# Mutating a nanobody against the sulfur carrier protein ThiS

The target was the sulfur carrier protein ThiS from *Acididesulfobacter*.

Target sequence: MIIYVNDKEFNFNENLTLLQLVETLNLNVKSTAAAVNKEIIPKAKYSEFILKDKDRLDLVTIAPGG

Starting nanobody, numbered sequentially rather than by an antibody scheme: QVQLVESGGGLVQAGGSLRLSCAASGITFSTNNMAWYRQDPGKQRALVARISTRGIMMYDDSVKGRFTISRDNAKNTVHLQMNSLKPEDTAVYYCNANDPDHDEDYWGQGTQVTVSS

The two are predicted to dock like this:
Amino acid sequence: MIIYVNDKEFNFNENLTLLQLVETLNLNVKSTAAAVNKEIIPKAKYSEFILKDKDRLDLVTIAPGG
Amino acid sequence: QVQLVESGGGLVQAGGSLRLSCAASGITFSTNNMAWYRQDPGKQRALVARISTRGIMMYDDSVKGRFTISRDNAKNTVHLQMNSLKPEDTAVYYCNANDPDHDEDYWGQGTQVTVSS
């Protein structure tokens, strides 16, 4: 499965959910915001959002306001 | 105490194979993503391969098709099978354990891989 994250190609051995992708990249889910094919995905949906081959993700790190 | 102990490095001719092993203790192995990184002199460590707790694997493009990462949760080990080795694969290889839920990041001391032409 090929996924593009911030325009960089990643290849995974199997299908995965958005949650699984974020975790496999060693990212903290609580501090991550994600869009898939330019649609923002709420964190509550990460575990059920099944990624498709060649999906385009935008991941950003979010810091809480001070 | 957390310990990650690498083995299996050494000198090999181009086209040859090596199998790196990493034995982990002092961690909950099943909750850690496991990975191999390499470090070239004067450079930062770079990801070679990672295997998640669920067995999802990712590889650097330069090793895809030649290297295979695997884990054995019963033995608390991770392996890197390195086939079709090239001189550019020469580096120190480090075992890494990361638990995203606990901000844990552990490293071994490294094992030297040297590929001669």

All structures and outcomes described here were predicted by computation, and none was measured.

## Round 1: G55R, M57S and D103V

In the starting design, the first template, Gly55 and Met57 of CDR2 hydrogen-bonded through their backbones to target Asn13, while Asp103 of CDR3 made no steady contact. Changing them to arginine, serine and valine was expected to reduce affinity. The Asn13 bonds survived and Val103 found no partner, so the contacts did not explain the loss.

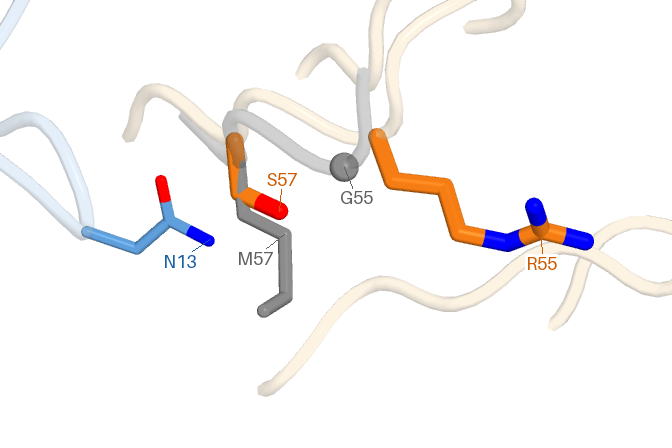
G55R and M57S beside target Asn13, with old side chains in gray, new ones in orange and the target in blue. Here and below, any dashes link polar atoms that lie close in one sampled model; only those that persist from model to model count as bonds in the text.

## Round 2: P100T

Threonine replaced Pro100 of CDR3, which grazed target Glu23, Leu27 and Asn28. The score was essentially unchanged, and the template was kept. Thr100 made no lasting contact, and binder Arg54 stopped resting on target Gln20.

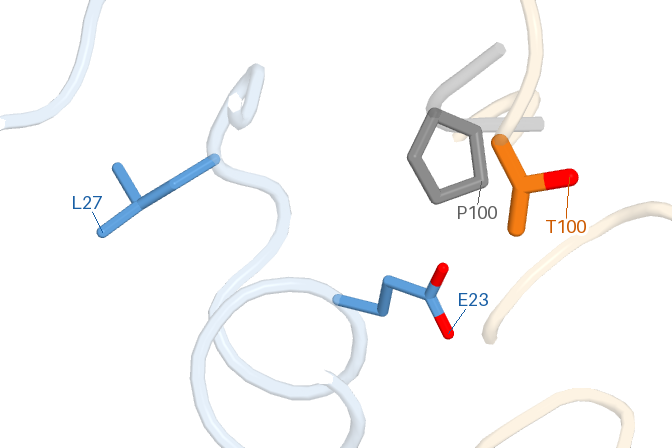
P100T with target Glu23 and Leu27.

## Round 3: P100V

The same lightly engaged proline became valine. Predicted affinity again stayed about level, so proline remained. Val100 brushed target Asn26, binder Asp60 gained a salt bridge to target Lys8, and binder Arg54 again left target Gln20. Position 100 apparently contributed little in this template.

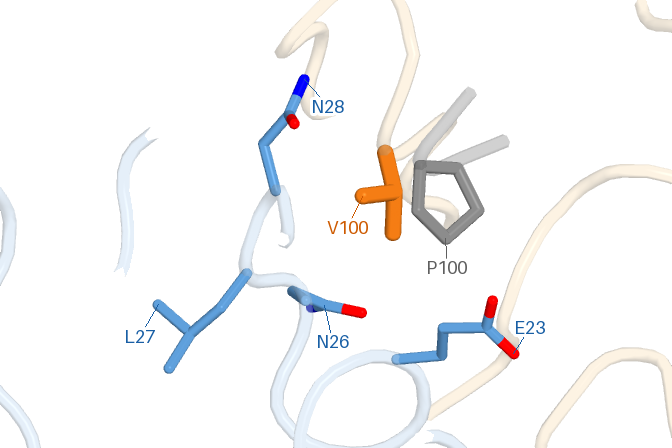
P100V with target Glu23, Asn26, Leu27 and Asn28.

## Round 4: N96Y

Asn96 of CDR3, which only just reached target Asn26, was changed to tyrosine. The variant was expected to be a far weaker binder and was dropped. It could not be placed reliably on the target, perhaps because the ring needed more room than this position offered.

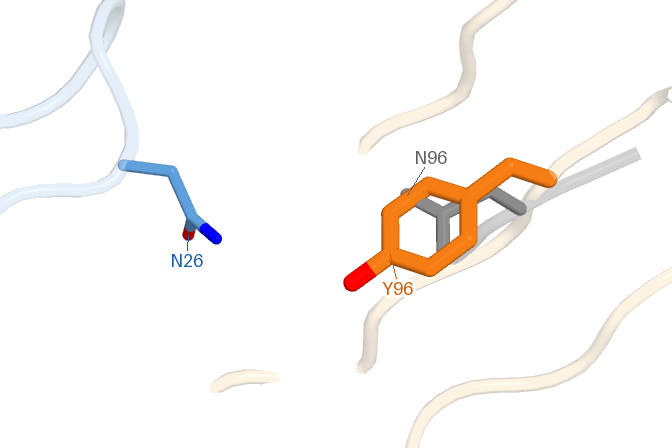
N96Y beside target Asn26.

## Round 5: R50K

Lysine replaced Arg50 of CDR2, which hydrogen-bonded to the backbone of target Thr24 and lay against target Asn26. The modelled interface deteriorated, and arginine was retained. Lys50 kept the hydrogen bond but leaned on Thr24 instead of Asn26. Both side chains are positive, so the flat guanidinium group of arginine probably supplied a fit that charge alone could not.

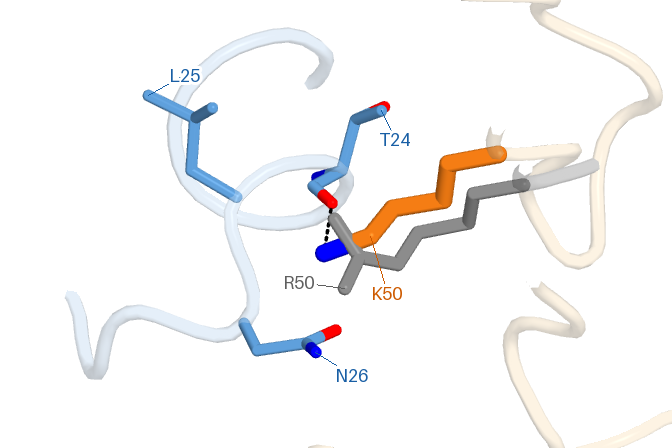
R50K with target Thr24, Leu25 and Asn26.

## Round 6: D101Y

Asp101 of CDR3, which had no stable partner on the target, became tyrosine. The mutation was expected to enhance affinity, and the variant became the template. Tyr101 hydrogen-bonded to target Glu23 and packed against both it and Asn28, while binder Lys64 gained a hydrogen bond to target Asn11. The longer side chain likely spanned a gap, and removing a negative charge near Glu23 may also have helped.

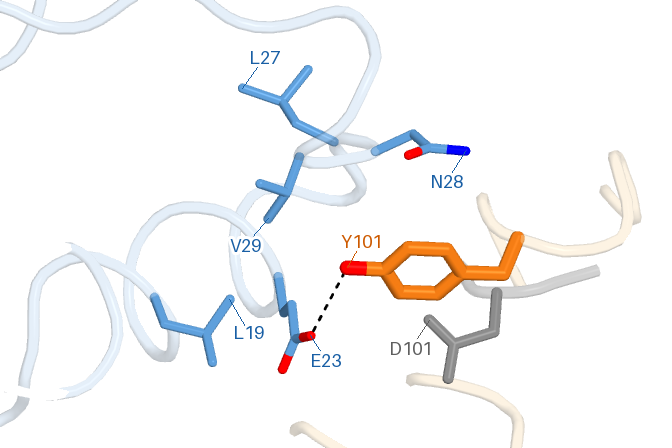
D101Y with target residues including Glu23, Leu27 and Asn28.

## Round 7: M57E, M58L and N98V

Binder Met57 paired its backbone with target Asn13, Met58 covered target Phe10, Phe12, Thr24 and Leu25, and Asn98 touched target Asn26. With glutamate, leucine and valine in their places, the design was superior by the score and became the template.

Glu57 kept the backbone pairing, which needs no particular side chain, and Val98 stayed against Asn26. Leu58 lay on target Phe10, Asn11 and Phe12. A less flexible hydrophobic residue may have suited those aromatic rings, but no single mutation could be credited.

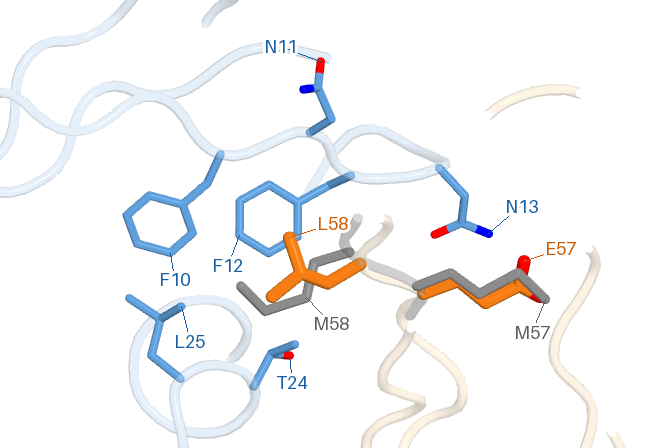
M57E and M58L with target residues including Phe10, Phe12 and Asn13.

## Round 8: S52G and Y59D

In CDR2, Ser52 rested on target Thr24, and Tyr59 shared a backbone hydrogen bond with target Asn11. Substituting glycine and aspartate was expected to reduce affinity greatly, and neither was kept. Gly52 lost the Thr24 contact, although Asp59 preserved its bond and binder Gly55 gained one to target Asn13. Lost packing, a looser loop or the new charge could each have been responsible.

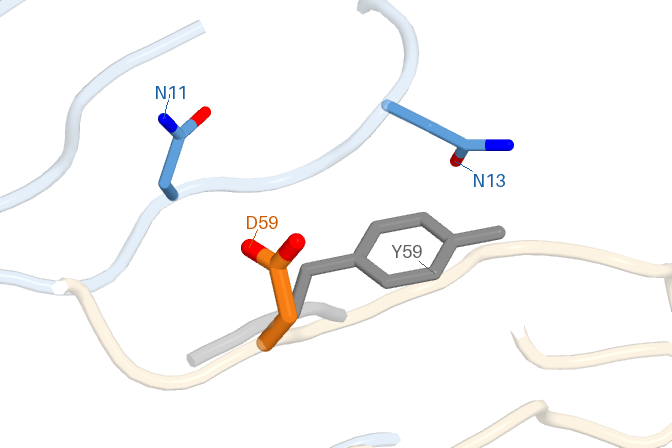
Y59D with target Asn11 and Asn13.

## Round 9: S52Y and Y101F

Binder Ser52, against target Thr24, became tyrosine, while binder Tyr101, then against target Asn28, became phenylalanine. The variant was far inferior by the score and was discarded. No dependable binding pose emerged. Crowding at position 52 was a plausible cause, though its effect could not be separated from the loss of the Tyr101 hydroxyl.

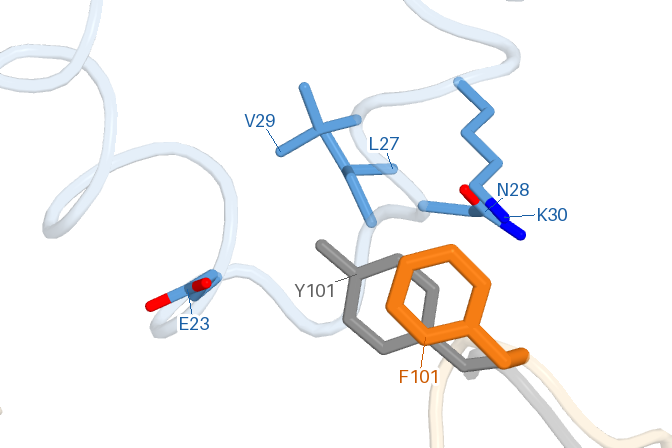
Y101F overlaid on the template's pose, with target residues including Glu23 and Asn28.

## Round 10: L58T and Y59Q

Threonine replaced binder Leu58, which lay on target Phe10, Asn11 and Phe12, and glutamine replaced binder Tyr59, the backbone partner of Asn11. The modelled interface deteriorated sharply, so the template stood. The nanobody's placement became uncertain, possibly because a small polar residue covered the phenylalanines poorly. As in round 8, removing the Tyr59 ring may have contributed.

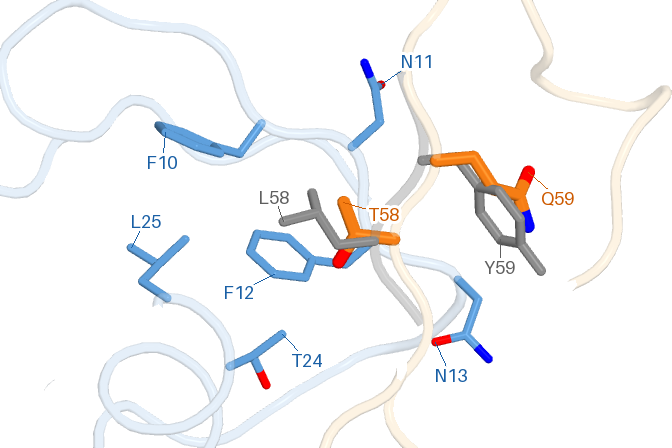
L58T and Y59Q overlaid on the template's pose, near target Phe10, Asn11 and Phe12.

## Round 11: N33Y and R50H

Asn33 of CDR1 hydrogen-bonded to target Asn26 and the backbone of target Glu23, while binder Arg50 engaged target Thr24 and Asn26. With tyrosine and histidine at these positions, the nanobody was expected to be a much weaker binder and was set aside. The prediction gave no trustworthy arrangement. The rings probably could not reproduce the original hydrogen bonds, since backbone partners in a helix have little freedom to adjust.

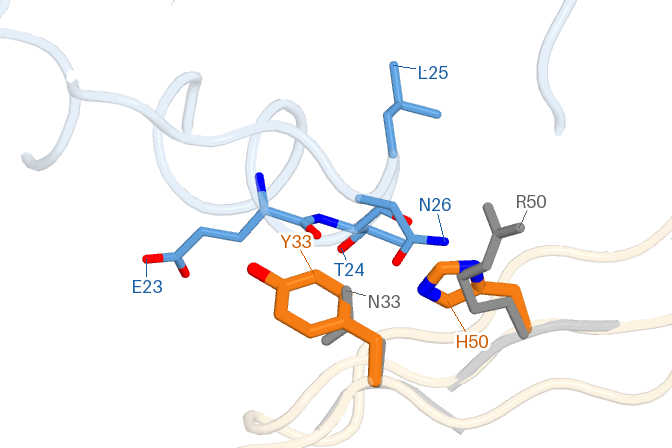
N33Y and R50H overlaid on the template's pose, with target Glu23, Thr24, Leu25 and Asn26.

## Round 12: I56S

Ile56 of CDR2, nestled among target Phe12, Glu14, Leu16, Gln20 and Thr24, became serine. This single mutation was expected to reduce affinity severely and was not adopted. The variant had no well-defined pose. Isoleucine likely served as a hydrophobic anchor between the target's strand and helix, filling a space for which serine was too small and polar.

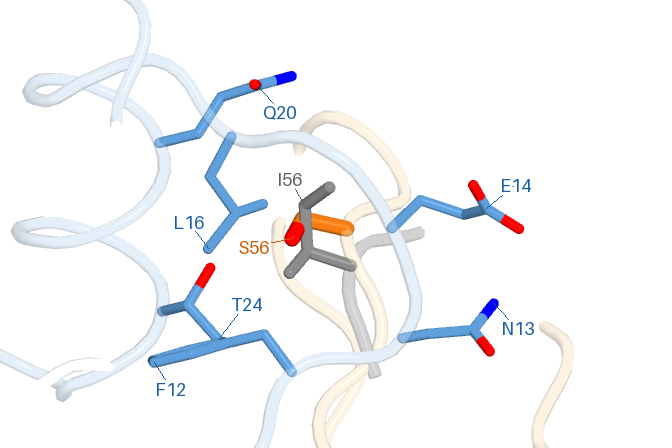
I56S with target residues including Phe12, Leu16, Gln20 and Thr24.

## Round 13: E57N and L58Q

Binder Glu57, paired with target Asn13, became asparagine, and binder Leu58, over target Phe10 and Phe12, became glutamine. The result was markedly inferior by the score, leaving the template unchanged. The complex could not be modelled with confidence. Like round 10, this suggested that position 58 needed a nonpolar side chain, although neither round isolated it.

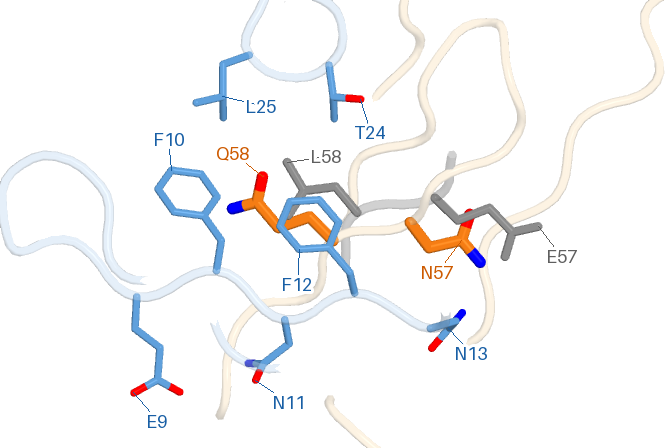
E57N and L58Q with target residues including Phe10, Phe12 and Asn13.

## Round 14: R54A, I56R and L58F

Binder Arg54 touched target Gln20 and formed a salt bridge with target Glu23, while binder Ile56 and Leu58 covered the patch around target Phe12. When they became alanine, arginine and phenylalanine, the modelled interface deteriorated greatly, and all three mutations were dropped. No reliable pose remained. Given round 12, a long, charged residue at position 56 was a likely cause, but the other changes may have added to it.

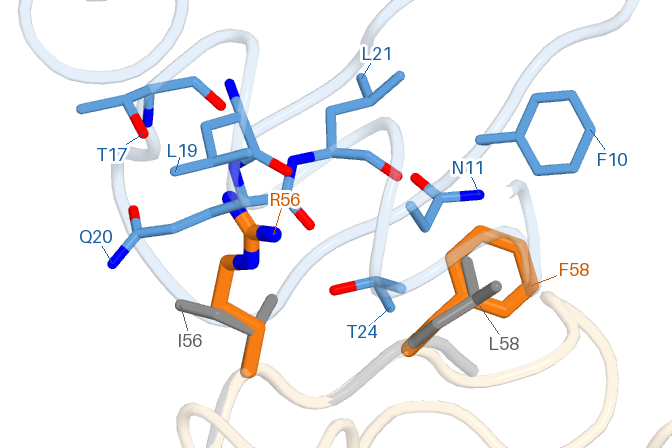
I56R and L58F overlaid on the template's pose, near target Phe10, Gln20 and Thr24.

## Round 15: R54T and G55Q

Threonine replaced binder Arg54, the partner of target Gln20 and Glu23, and glutamine replaced binder Gly55, which skimmed target Asn13 and Glu14. The variant was expected to be a stronger binder and became the template.

Thr54 gave up the salt bridge but hydrogen-bonded to Gln20, while Gln55 only brushed Glu14. Exposed salt bridges often contribute little, and a short side chain loses less freedom on binding, which may explain the gain. An effect of Gln55 on the loop's shape was also possible.

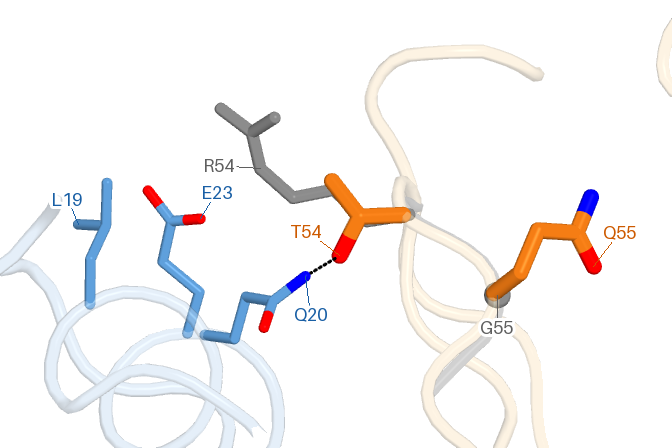
R54T and G55Q with target Leu19, Gln20 and Glu23.

## Round 16: T54Y

Binder Thr54, hydrogen-bonded to target Gln20, became tyrosine. The design was inferior by the score, so threonine stayed. Tyr54 packed against target Gln20 and Glu23 and hydrogen-bonded to the latter, and binder Ser52 gained a bond to target Thr24. However, the Gln20 bond disappeared, binder Ile56 lost contact with Thr24, and binder Asp61 lost its bond to target Asn11. The ring may have won local contacts by shifting the rest of the interface.

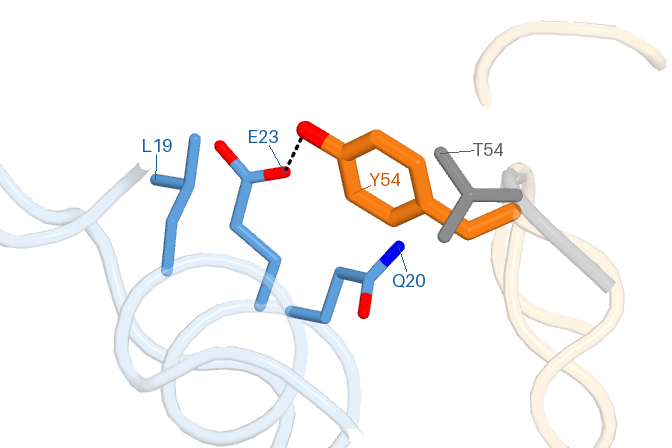
T54Y with target Leu19, Gln20 and Glu23.

## The design carrying R54T, G55Q, M57E, M58L, N98V and D101Y

The best design was the template from round 15: QVQLVESGGGLVQAGGSLRLSCAASGITFSTNNMAWYRQDPGKQRALVARISTTQIELYDDSVKGRFTISRDNAKNTVHLQMNSLKPEDTAVYYCNAVDPYHDEDYWGQGTQVTVSS

It combined the mutations of rounds 6, 7 and 15 and was far superior to the start by the score, although its interface was predicted with only moderate confidence.

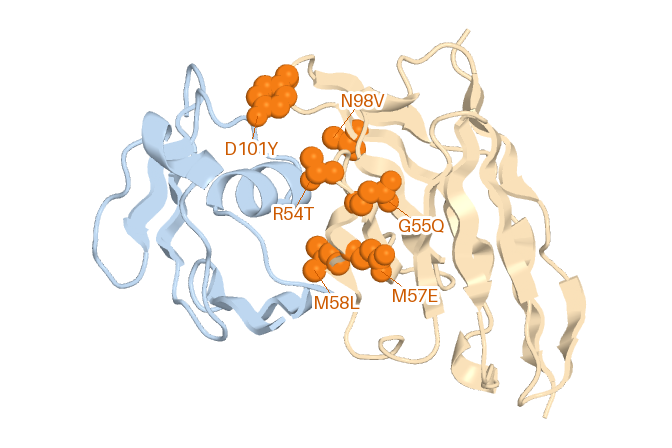
The final complex, with the target in pale blue, the nanobody in pale orange and the mutated side chains as orange spheres.

## What the predictions favored

The predictions favored a hydrophobic center in CDR2, with Ile56 between target Phe12, Leu16 and the helix, and leucine at position 58 over target Phe10 and Phe12. Alongside it, binder positions 57 and 59 paired their backbones with target Asn13 and Asn11. Position 57 accepted methionine or glutamate, whereas Tyr59 was replaced only in double mutants that fared poorly.

Around the target's helix, the preference was for well-fitted polar groups. Binder Asn33 and Arg50 held the backbone of target Glu23 and Thr24 and also met Asn26, a small Ser52 sat against Thr24, and Thr54 reached Gln20. In CDR3, Tyr101 extended the interface to target Glu23 and Asn28, Val98 rested on target Asn26, and position 100 tolerated threonine or valine.

The clearest things to avoid in the binder were a small polar residue at 56, lysine at 50, and tyrosine at 54 or 96. Combined mutations also argued, less directly, against polar residues at 58, glycine or a large ring at 52, and rings at 33 and 50.